The starting design is a 122-residue nanobody, and the prediction finds no settled way for it to sit on its target, a DUF4242 domain-containing protein from a Gemmatimonadales bacterium. Every structure and outcome here is computed, and none has been checked by experiment.

The target sequence is: MADVILERSFDPPLTDELLTELTHRFSPCLDRNGVRWIRSHLSKDRRRLICHFQAPDAGALRSALRQARIEHERVWSSRILEP

The starting nanobody is: EVQLQASGGGFVQPGGSLRLSCAASGSTDSRYFVGWFRQAPGKEREFVSAIISSKGDASYYADSVKGRFTISRDNSKNTVYLQMNSLRAEDTATYYCAPYFGVNKNSKYDYWGQGTQVTVSS

Backbone model:
Amino acid sequence: MADVILERSFDPPLTDELLTELTHRFSPCLDRNGVRWIRSHLSKDRRRLICHFQAPDAGALRSALRQARIEHERVWSSRILEP
Amino acid sequence: EVQLQASGGGFVQPGGSLRLSCAASGSTDSRYFVGWFRQAPGKEREFVSAIISSKGDASYYADSVKGRFTISRDNSKNTVYLQMNSLRAEDTATYYCAPYFGVNKNSKYDYWGQGTQVTVSS
């Protein structure tokens, strides 16, 4: 399993209702590709979102995004660094 | 799958008004999240307005149209409207409506259709 980062932007800002809809749309595609959502960080202006997933690889997350027809800025593999 | 069709464009003088319509067919769930975009020749497509609430109380506008355009929804007709007032030459473009899923103006998951032409000239 790899730690994969998804970067997204929103204009207009991400509402809670849109987030709920996107989550419902994305969840079955995540499950199909073996991708687990760990956490996300939403900017205070609600325009930028960084999501952390655990997945077989970055390709698995890209496949889930494509199947769900969800736009993104970037997807990249990462390592966790802790203090 | 939802299909959205924009209509209501035309020729108008500066300062005039038009109302665009976005009619939905197919799945009704995504019609609550409708965005308007426009593209002038030789320019990138740009965000105009969005309604991203089932009640219509979350309406958003690009700064360039704020105060002049109003987005609204008539759920009984399965239609979203864009009322465009105080039109200017720079509003001339093809206008598109699309299901809004946090897409940006350069989305490759394109629901744009043919759009409707708005021309503002003297």

Residues are numbered sequentially along each chain, without an antibody numbering scheme. Every substitution is in the binder, and each variant is built from and compared with the baseline, the best design up to that point.

## Positions 30 and 33

Does pairing Ser30Leu with Phe33Gln in CDR1 strengthen predicted binding? No, predicted binding gets weaker. The pair trades a small polar side chain for a greasy one and an aromatic ring for an amide. Neither design docks convincingly, so contacts cannot explain the decline. The starting design remains the baseline.

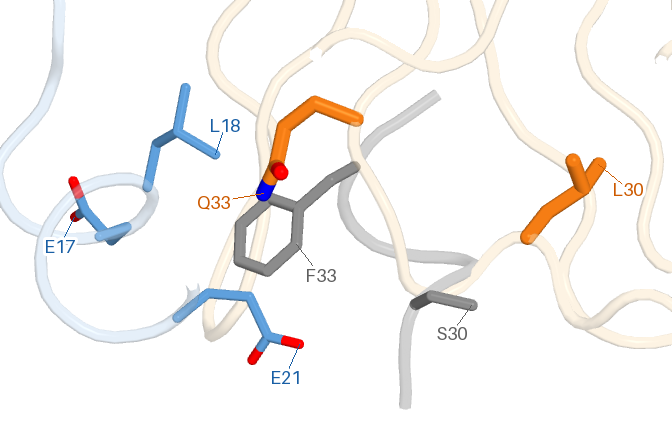
Phe33Gln and Ser30Leu are shown with target Glu17, Leu18 and Glu21, with old side chains in gray, new ones in orange and target residues in blue. Each close-up shows one of several predicted models, with close polar atoms joined by dashes; the text counts only contacts that most of the models share.

## Positions 52, 102 and 109

Is Ile52Val in CDR2, with Gly102Glu and Tyr109Gln in CDR3, bad news for predicted binding? Yes, the variant is predicted to bind less well. Again there is no dependable placement before or after, and the loss cannot be assigned to any one substitution. None is kept.

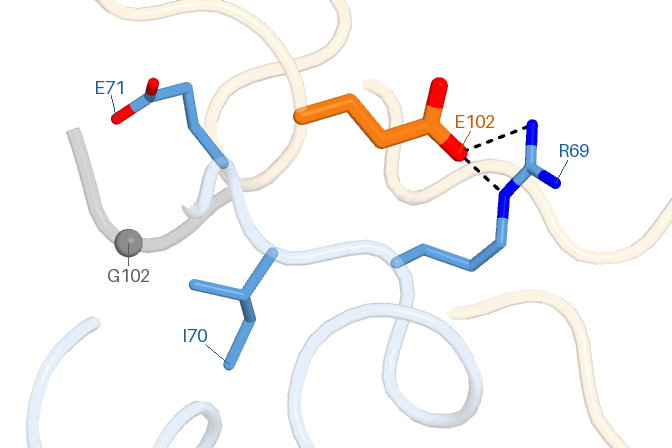
Gly102Glu is shown with target Arg69, Ile70 and Glu71, the old binder overlaid on the new pose.

## Positions 54, 101 and 103

Do Ser54Arg in CDR2 and Phe101Asp and Val103Gly in CDR3 leave predicted affinity unchanged? No, predicted affinity rises sharply, and this variant becomes the baseline.

A defined complex now appears. Asp101 forms a salt bridge and, through its backbone, a hydrogen bond with the target's Arg8. It also rests against target Ile70 and hydrogen-bonds to the backbone of target Glu71, despite their like charges. Gly103 grazes target Arg8 and Glu71, while the backbone of Arg54 bonds to target Glu17. An acid plausibly suits Arg8 better than phenylalanine does, but the three substitutions share the credit.

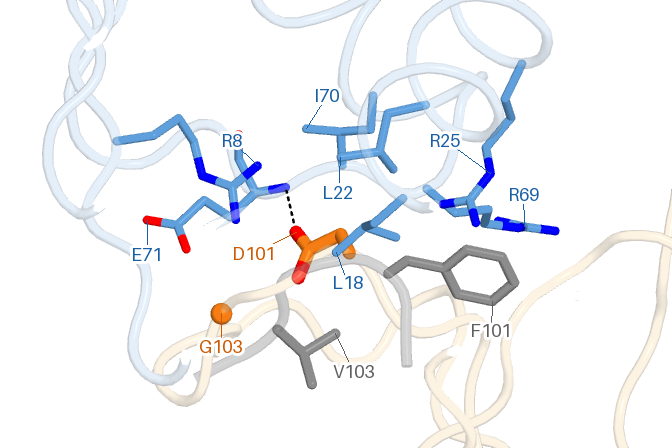
Phe101Asp and Val103Gly are shown with target residues including Arg8, Ile70 and Glu71.

## Position 33

Which way does predicted affinity move with Phe33Gln alone? It moves upward, and Gln33 joins the baseline.

In CDR1, Phe33 lies against Glu17, Leu18 and Glu21 on a target helix. Gln33 stays against Glu21 and hydrogen-bonds to both it and target Arg25. An amide can donate to an acid and accept from a base, which probably suits this charged surface. The binder's Ile52 also gains contact with target Glu17 and Leu18, and its Tyr60 bonds to target Thr15. The earlier variant with Gln33 differs in carrying Leu30 and lacking a settled interface.

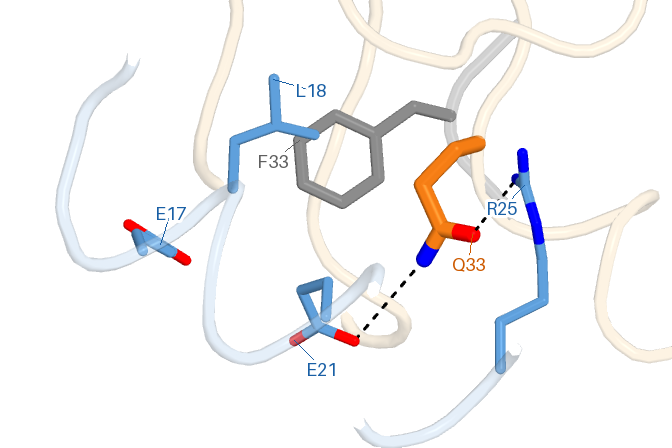
Phe33Gln is shown with target Glu17, Leu18, Glu21 and Arg25.

## Position 101

Where does Asp101Asn in CDR3 stand against the baseline in predicted binding? It falls far behind and is discarded.

The model can no longer place the binder reliably. Asparagine has nearly the shape of aspartate but no charge, so it cannot make the salt bridge to target Arg8. That attraction seems to matter much more than any repulsion from nearby target Glu71.

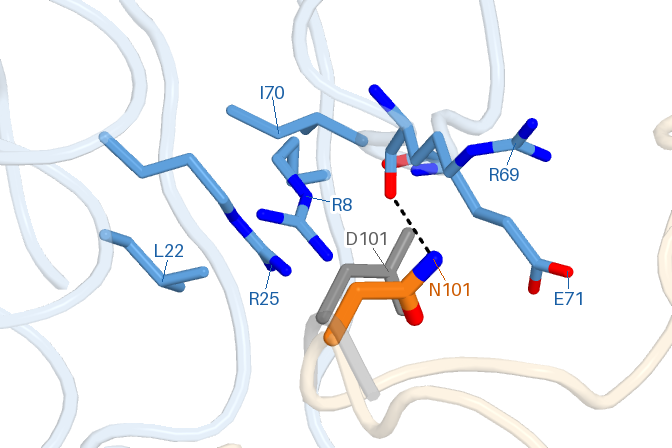
Asp101Asn is shown with target residues including Arg8, Arg25, Ile70 and Glu71.

## Position 102

What verdict does Gly102Val in CDR3 earn for predicted binding? A strongly unfavourable one, so glycine stays.

Gly102 only brushes the target's Arg8 to Asp11 stretch and Leu18, yet with valine the docked arrangement is lost. A branched side chain may not fit here, or the loop may need a backbone bend that glycine allows. Light contact does not imply spare room.

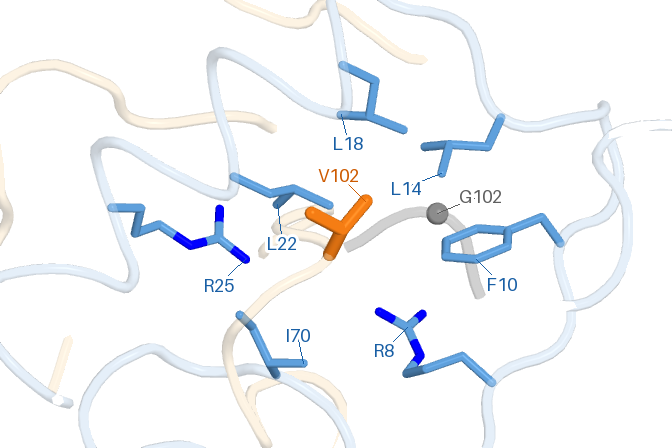
Gly102Val, overlaid on the baseline pose, is shown with target residues including Arg8, Phe10 and Leu18.

## Positions 30, 102 and 103

Does Ser30Arg in CDR1, with Gly102Ser and Gly103Thr in CDR3, strengthen predicted binding? No, predicted binding gets much weaker, and the baseline stands.

Ser30 sits against target Arg25 and Arg69, while both glycines skim target Arg8 and Ser9. The variant has no settled position. An arginine among arginines could be repelled, and replacing the glycines could crowd or stiffen the loop, but these effects cannot be separated.

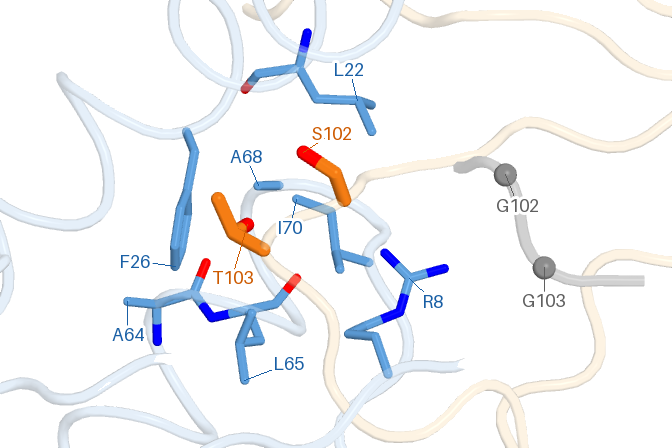
Gly102Ser and Gly103Thr, overlaid on the baseline pose, are shown with target residues including Arg8, Leu22 and Ile70.

## Positions 53, 58 and 101

Are Ser53Asn and Ala58Tyr in CDR2, with Asp101His in CDR3, bad news for predicted binding? Yes, the predicted loss is large, and all three are dropped.

Ser53 only grazes target Glu21 and Ala58 has no lasting contact, whereas Asp101 pairs with target Arg8. Losing that charge is the likeliest reason the docking becomes uncertain, given the result with asparagine, though the CDR2 changes may contribute.

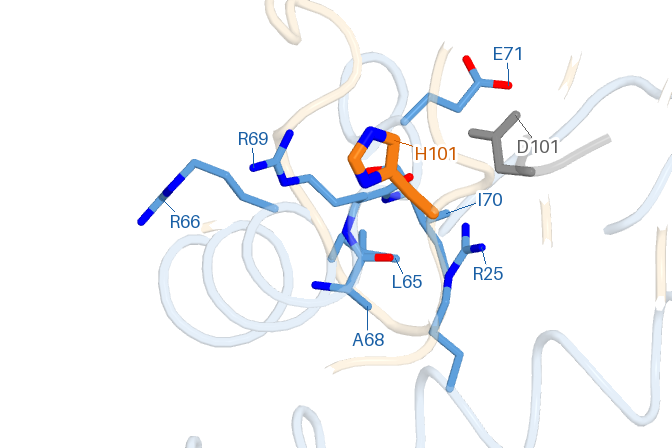
Asp101His, overlaid on the baseline pose, is shown with target residues including Arg69, Ile70 and Glu71.

## Positions 57 and 105

Do Asp57Thr in CDR2 and Lys105Gln in CDR3 leave predicted affinity unchanged? No, predicted affinity increases, and both enter the baseline.

Each replaces a charged side chain with a neutral polar one. Neither position touches the target consistently before or after, so the contacts do not explain the gain.

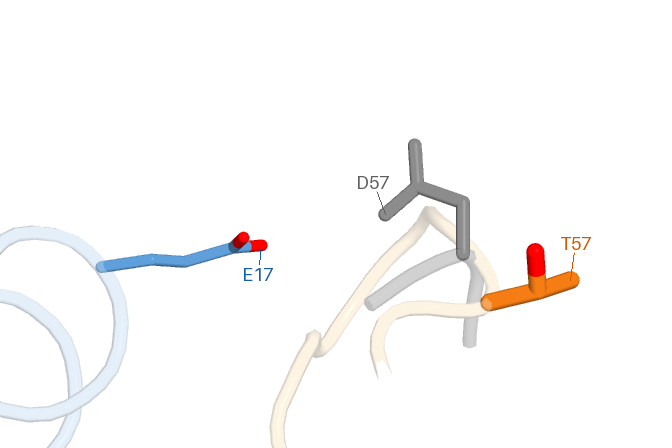
Asp57Thr is shown with target Glu17.

## Positions 31, 104 and 106

Which way does predicted affinity move with Arg31Met in CDR1 and Asn104Thr and Asn106Tyr in CDR3? It moves upward, and all three are carried forward.

None of the old residues holds a regular contact. Met31 now lies against target Arg25 and Arg69, plausibly because it can touch their hydrocarbon stems without charge repulsion. Thr104 settles along target Ser9, Phe10 and Asp11, with a backbone-to-backbone hydrogen bond to Ser9. Threonine favors extended backbones, which may help beside this strand. Tyr106 just reaches target Glu71.

The binder's Gln105 also meets Glu71, bonding through its own backbone, and its Tyr111 bonds to the backbone of target Arg69. The gain belongs to the group as a whole.

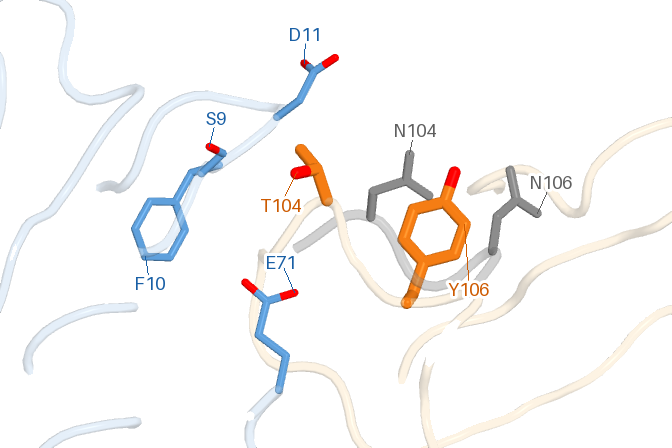
Asn104Thr and Asn106Tyr are shown with target Ser9, Phe10, Asp11 and Glu71.

## Position 105

Where does the CDR3 reversion Gln105Lys stand against the baseline in predicted binding? It lands far behind, so glutamine is retained.

Gln105 rests on target Glu71 and hydrogen-bonds to it. Lysine might seem a natural partner for that acid, but it makes no lasting contact. The binder also loses Thr104's bond to target Ser9, Arg54's salt bridge to target Glu21 and Glu1's contact with target Arg69. Such scattered losses suggest that glutamine helps seat the whole binder.

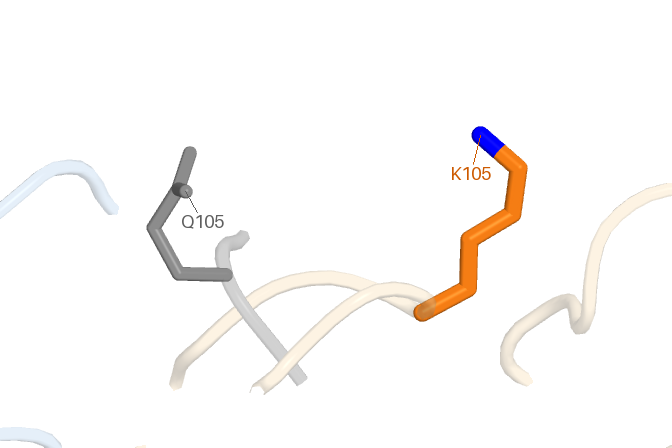
Gln105Lys is shown with the old binder overlaid on the new pose, and no target residue is near enough to draw.

## Positions 53, 54 and 103

What verdict do Ser53Leu and Arg54Lys in CDR2, with Gly103Lys in CDR3, earn for predicted binding? A strongly unfavourable one, and the baseline is unchanged.

In the baseline, Arg54 forms a salt bridge with target Glu21 and a hydrogen bond with target His24, while Ser53 and Gly103 touch the target only lightly. The variant finds no reliable placement. Lysine keeps arginine's charge but lacks its broad hydrogen-bonding head, and a long side chain at 103 may crowd the loop. No single cause is isolated.

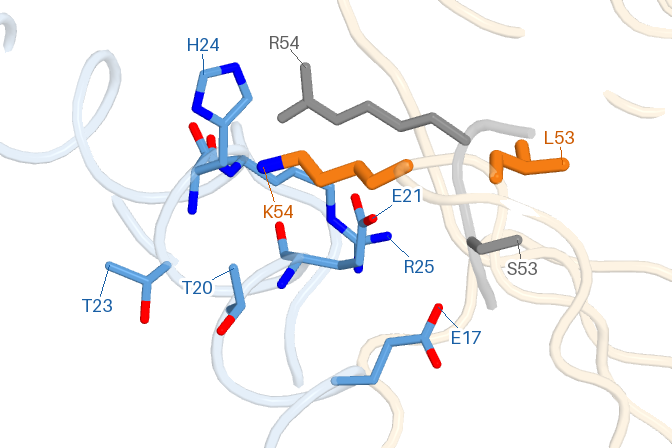
Arg54Lys and Ser53Leu, overlaid on the baseline pose, are shown with target residues including Glu17, Glu21 and His24.

## Position 52

Does Ile52Val in CDR2 strengthen predicted binding? No, predicted binding stays about the same, and the baseline keeps isoleucine.

Ile52 touches target Glu17 and Leu18, while the shorter valine reaches only Leu18. The binder's Arg54 also stops leaning on target His24. Both losses seem cheap, perhaps because the hydrophobic contact with Leu18 survives.

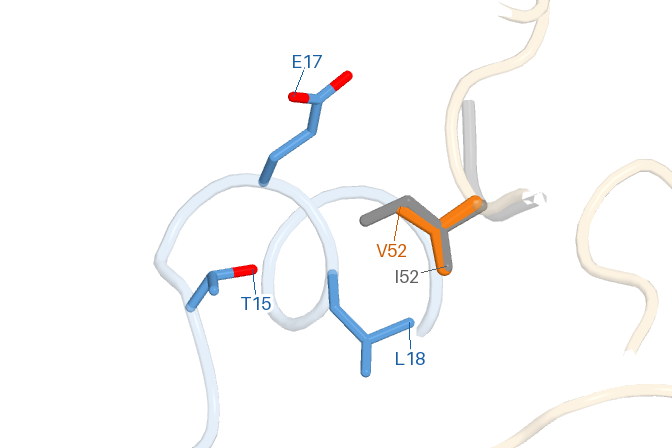
Ile52Val is shown with target Thr15, Glu17 and Leu18.

## Positions 54, 102 and 104

Is Arg54Tyr in CDR2, with Gly102Asp and Thr104Pro in CDR3, bad news for predicted binding? Yes, predicted binding falls steeply, and none is kept.

The binder loses its defined position, and each substitution could contribute. Tyrosine cannot form Arg54's salt bridge with target Glu21. Gly102 now bonds backbone to backbone with target Asp11, so aspartate adds bulk and a like charge there. Proline lacks a backbone NH and could disrupt Thr104's pairing with target Ser9.

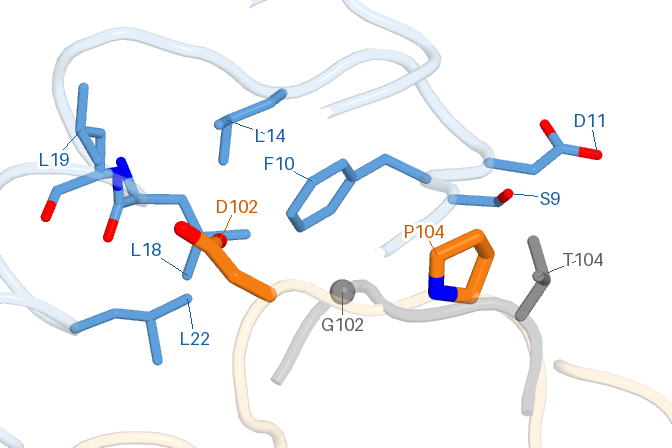
Gly102Asp and Thr104Pro, overlaid on the baseline pose, are shown with target residues including Ser9, Phe10 and Asp11.

## Position 109

Does Tyr109Asp in CDR3 leave predicted affinity intact? No, predicted affinity drops sharply, so tyrosine stays.

Tyr109 lies against target Glu71, whereas aspartate holds no contact, probably being too short and repelled by that acid. The hydrogen bonds from the binder's Gln105 to target Glu71 and from its Tyr111 to target Arg69 also disappear, suggesting that the ring supports its neighbours.

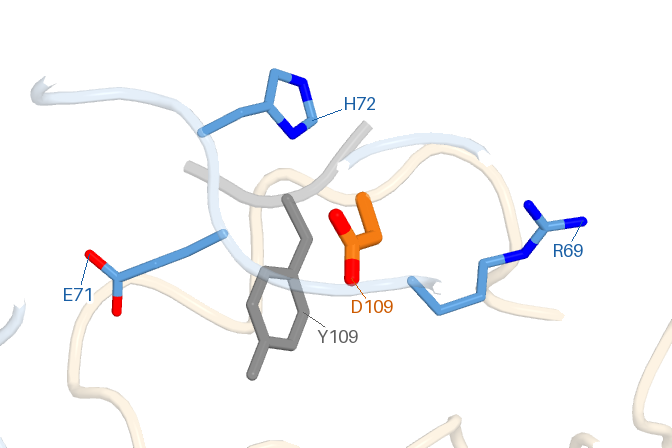
Tyr109Asp is shown with target Arg69, Glu71 and His72.

## Positions 53, 100 and 102

Which way does predicted affinity move with Ser53His in CDR2 and Tyr100Ile and Gly102Asp in CDR3? It moves a long way down, and the baseline holds.

Tyr100 rests on target Leu18 and bonds through its backbone to target Arg25, Gly102 pairs with target Asp11, and Ser53 skims the helix. The variant no longer docks convincingly. Every replacement of Gly102 so far accompanies a decline, making it a suspect, though the other two substitutions may share the blame.

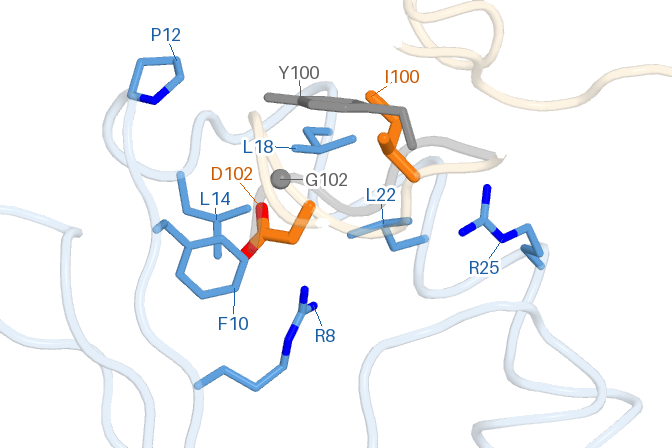
Gly102Asp and Tyr100Ile, overlaid on the baseline pose, are shown with target residues including Phe10, Leu18 and Arg25.

## Position 53

Where does Ser53Tyr in CDR2 stand against the baseline in predicted binding? It comes out ahead and is adopted.

Ser53 brushes target Glu17 and Glu21, but Tyr53 has no consistent contact. In the binder's framework, Phe47 gains contact with target Pro12 as Tyr60 loses it. A small shift in seating is possible, but the contacts offer no clear explanation. The gain also cautions against blaming position 53 for the earlier combined losses.

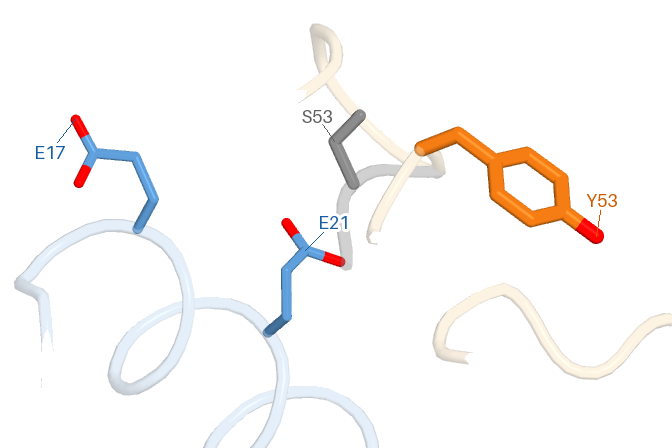
Ser53Tyr is shown with target Glu17 and Glu21.

## What this target wants

The Ser53Tyr variant is the best design overall, with a confidently modelled interface and far better predicted binding than the start. It carries Arg31Met, Phe33Gln, Ser53Tyr, Ser54Arg, Asp57Thr, Phe101Asp, Val103Gly, Asn104Thr, Lys105Gln and Asn106Tyr.

Its sequence is: EVQLQASGGGFVQPGGSLRLSCAASGSTDSMYQVGWFRQAPGKEREFVSAIIYRKGTASYYADSVKGRFTISRDNSKNTVYLQMNSLRAEDTATYYCAPYDGGTQYSKYDYWGQGTQVTVSS

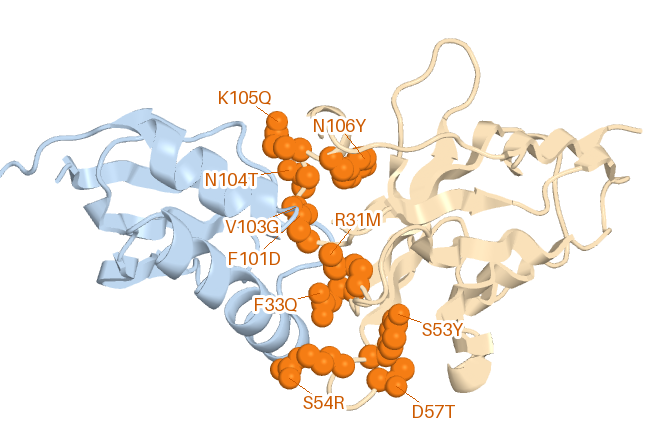
The whole final complex shows the target in pale blue and the binder in pale orange, with side chains that differ from the start as orange spheres.

In CDR3, the predictions favor an acid at 101 for target Arg8, glycine at 102, and glutamine at 105 and tyrosine at 109 against target Glu71. Single substitutions support each of these. Gly103 and Thr104, beside target Ser9, are supported only in combinations. The binder's Pro99 and Tyr111 meet target Arg69, its Lys108 touches target Glu73, and its Asp110 forms a salt bridge with target Arg66, though none is varied.

Along the target's helix, the predictions favor glutamine at binder position 33 to link Glu21 and Arg25. The best design also offers Arg54 to target Glu21 and His24, uncharged Met31 to target Arg25 and Arg69, and Tyr100 and either isoleucine or valine at 52 to target Leu18. Tyrosine is preferred to serine at 53 without an evident partner.

The predictions disfavor removing the charge at 101, adding a side chain at 102, restoring lysine at 105 or placing an acid at 109. They also suggest caution over enlarging Gly103 or replacing Arg54.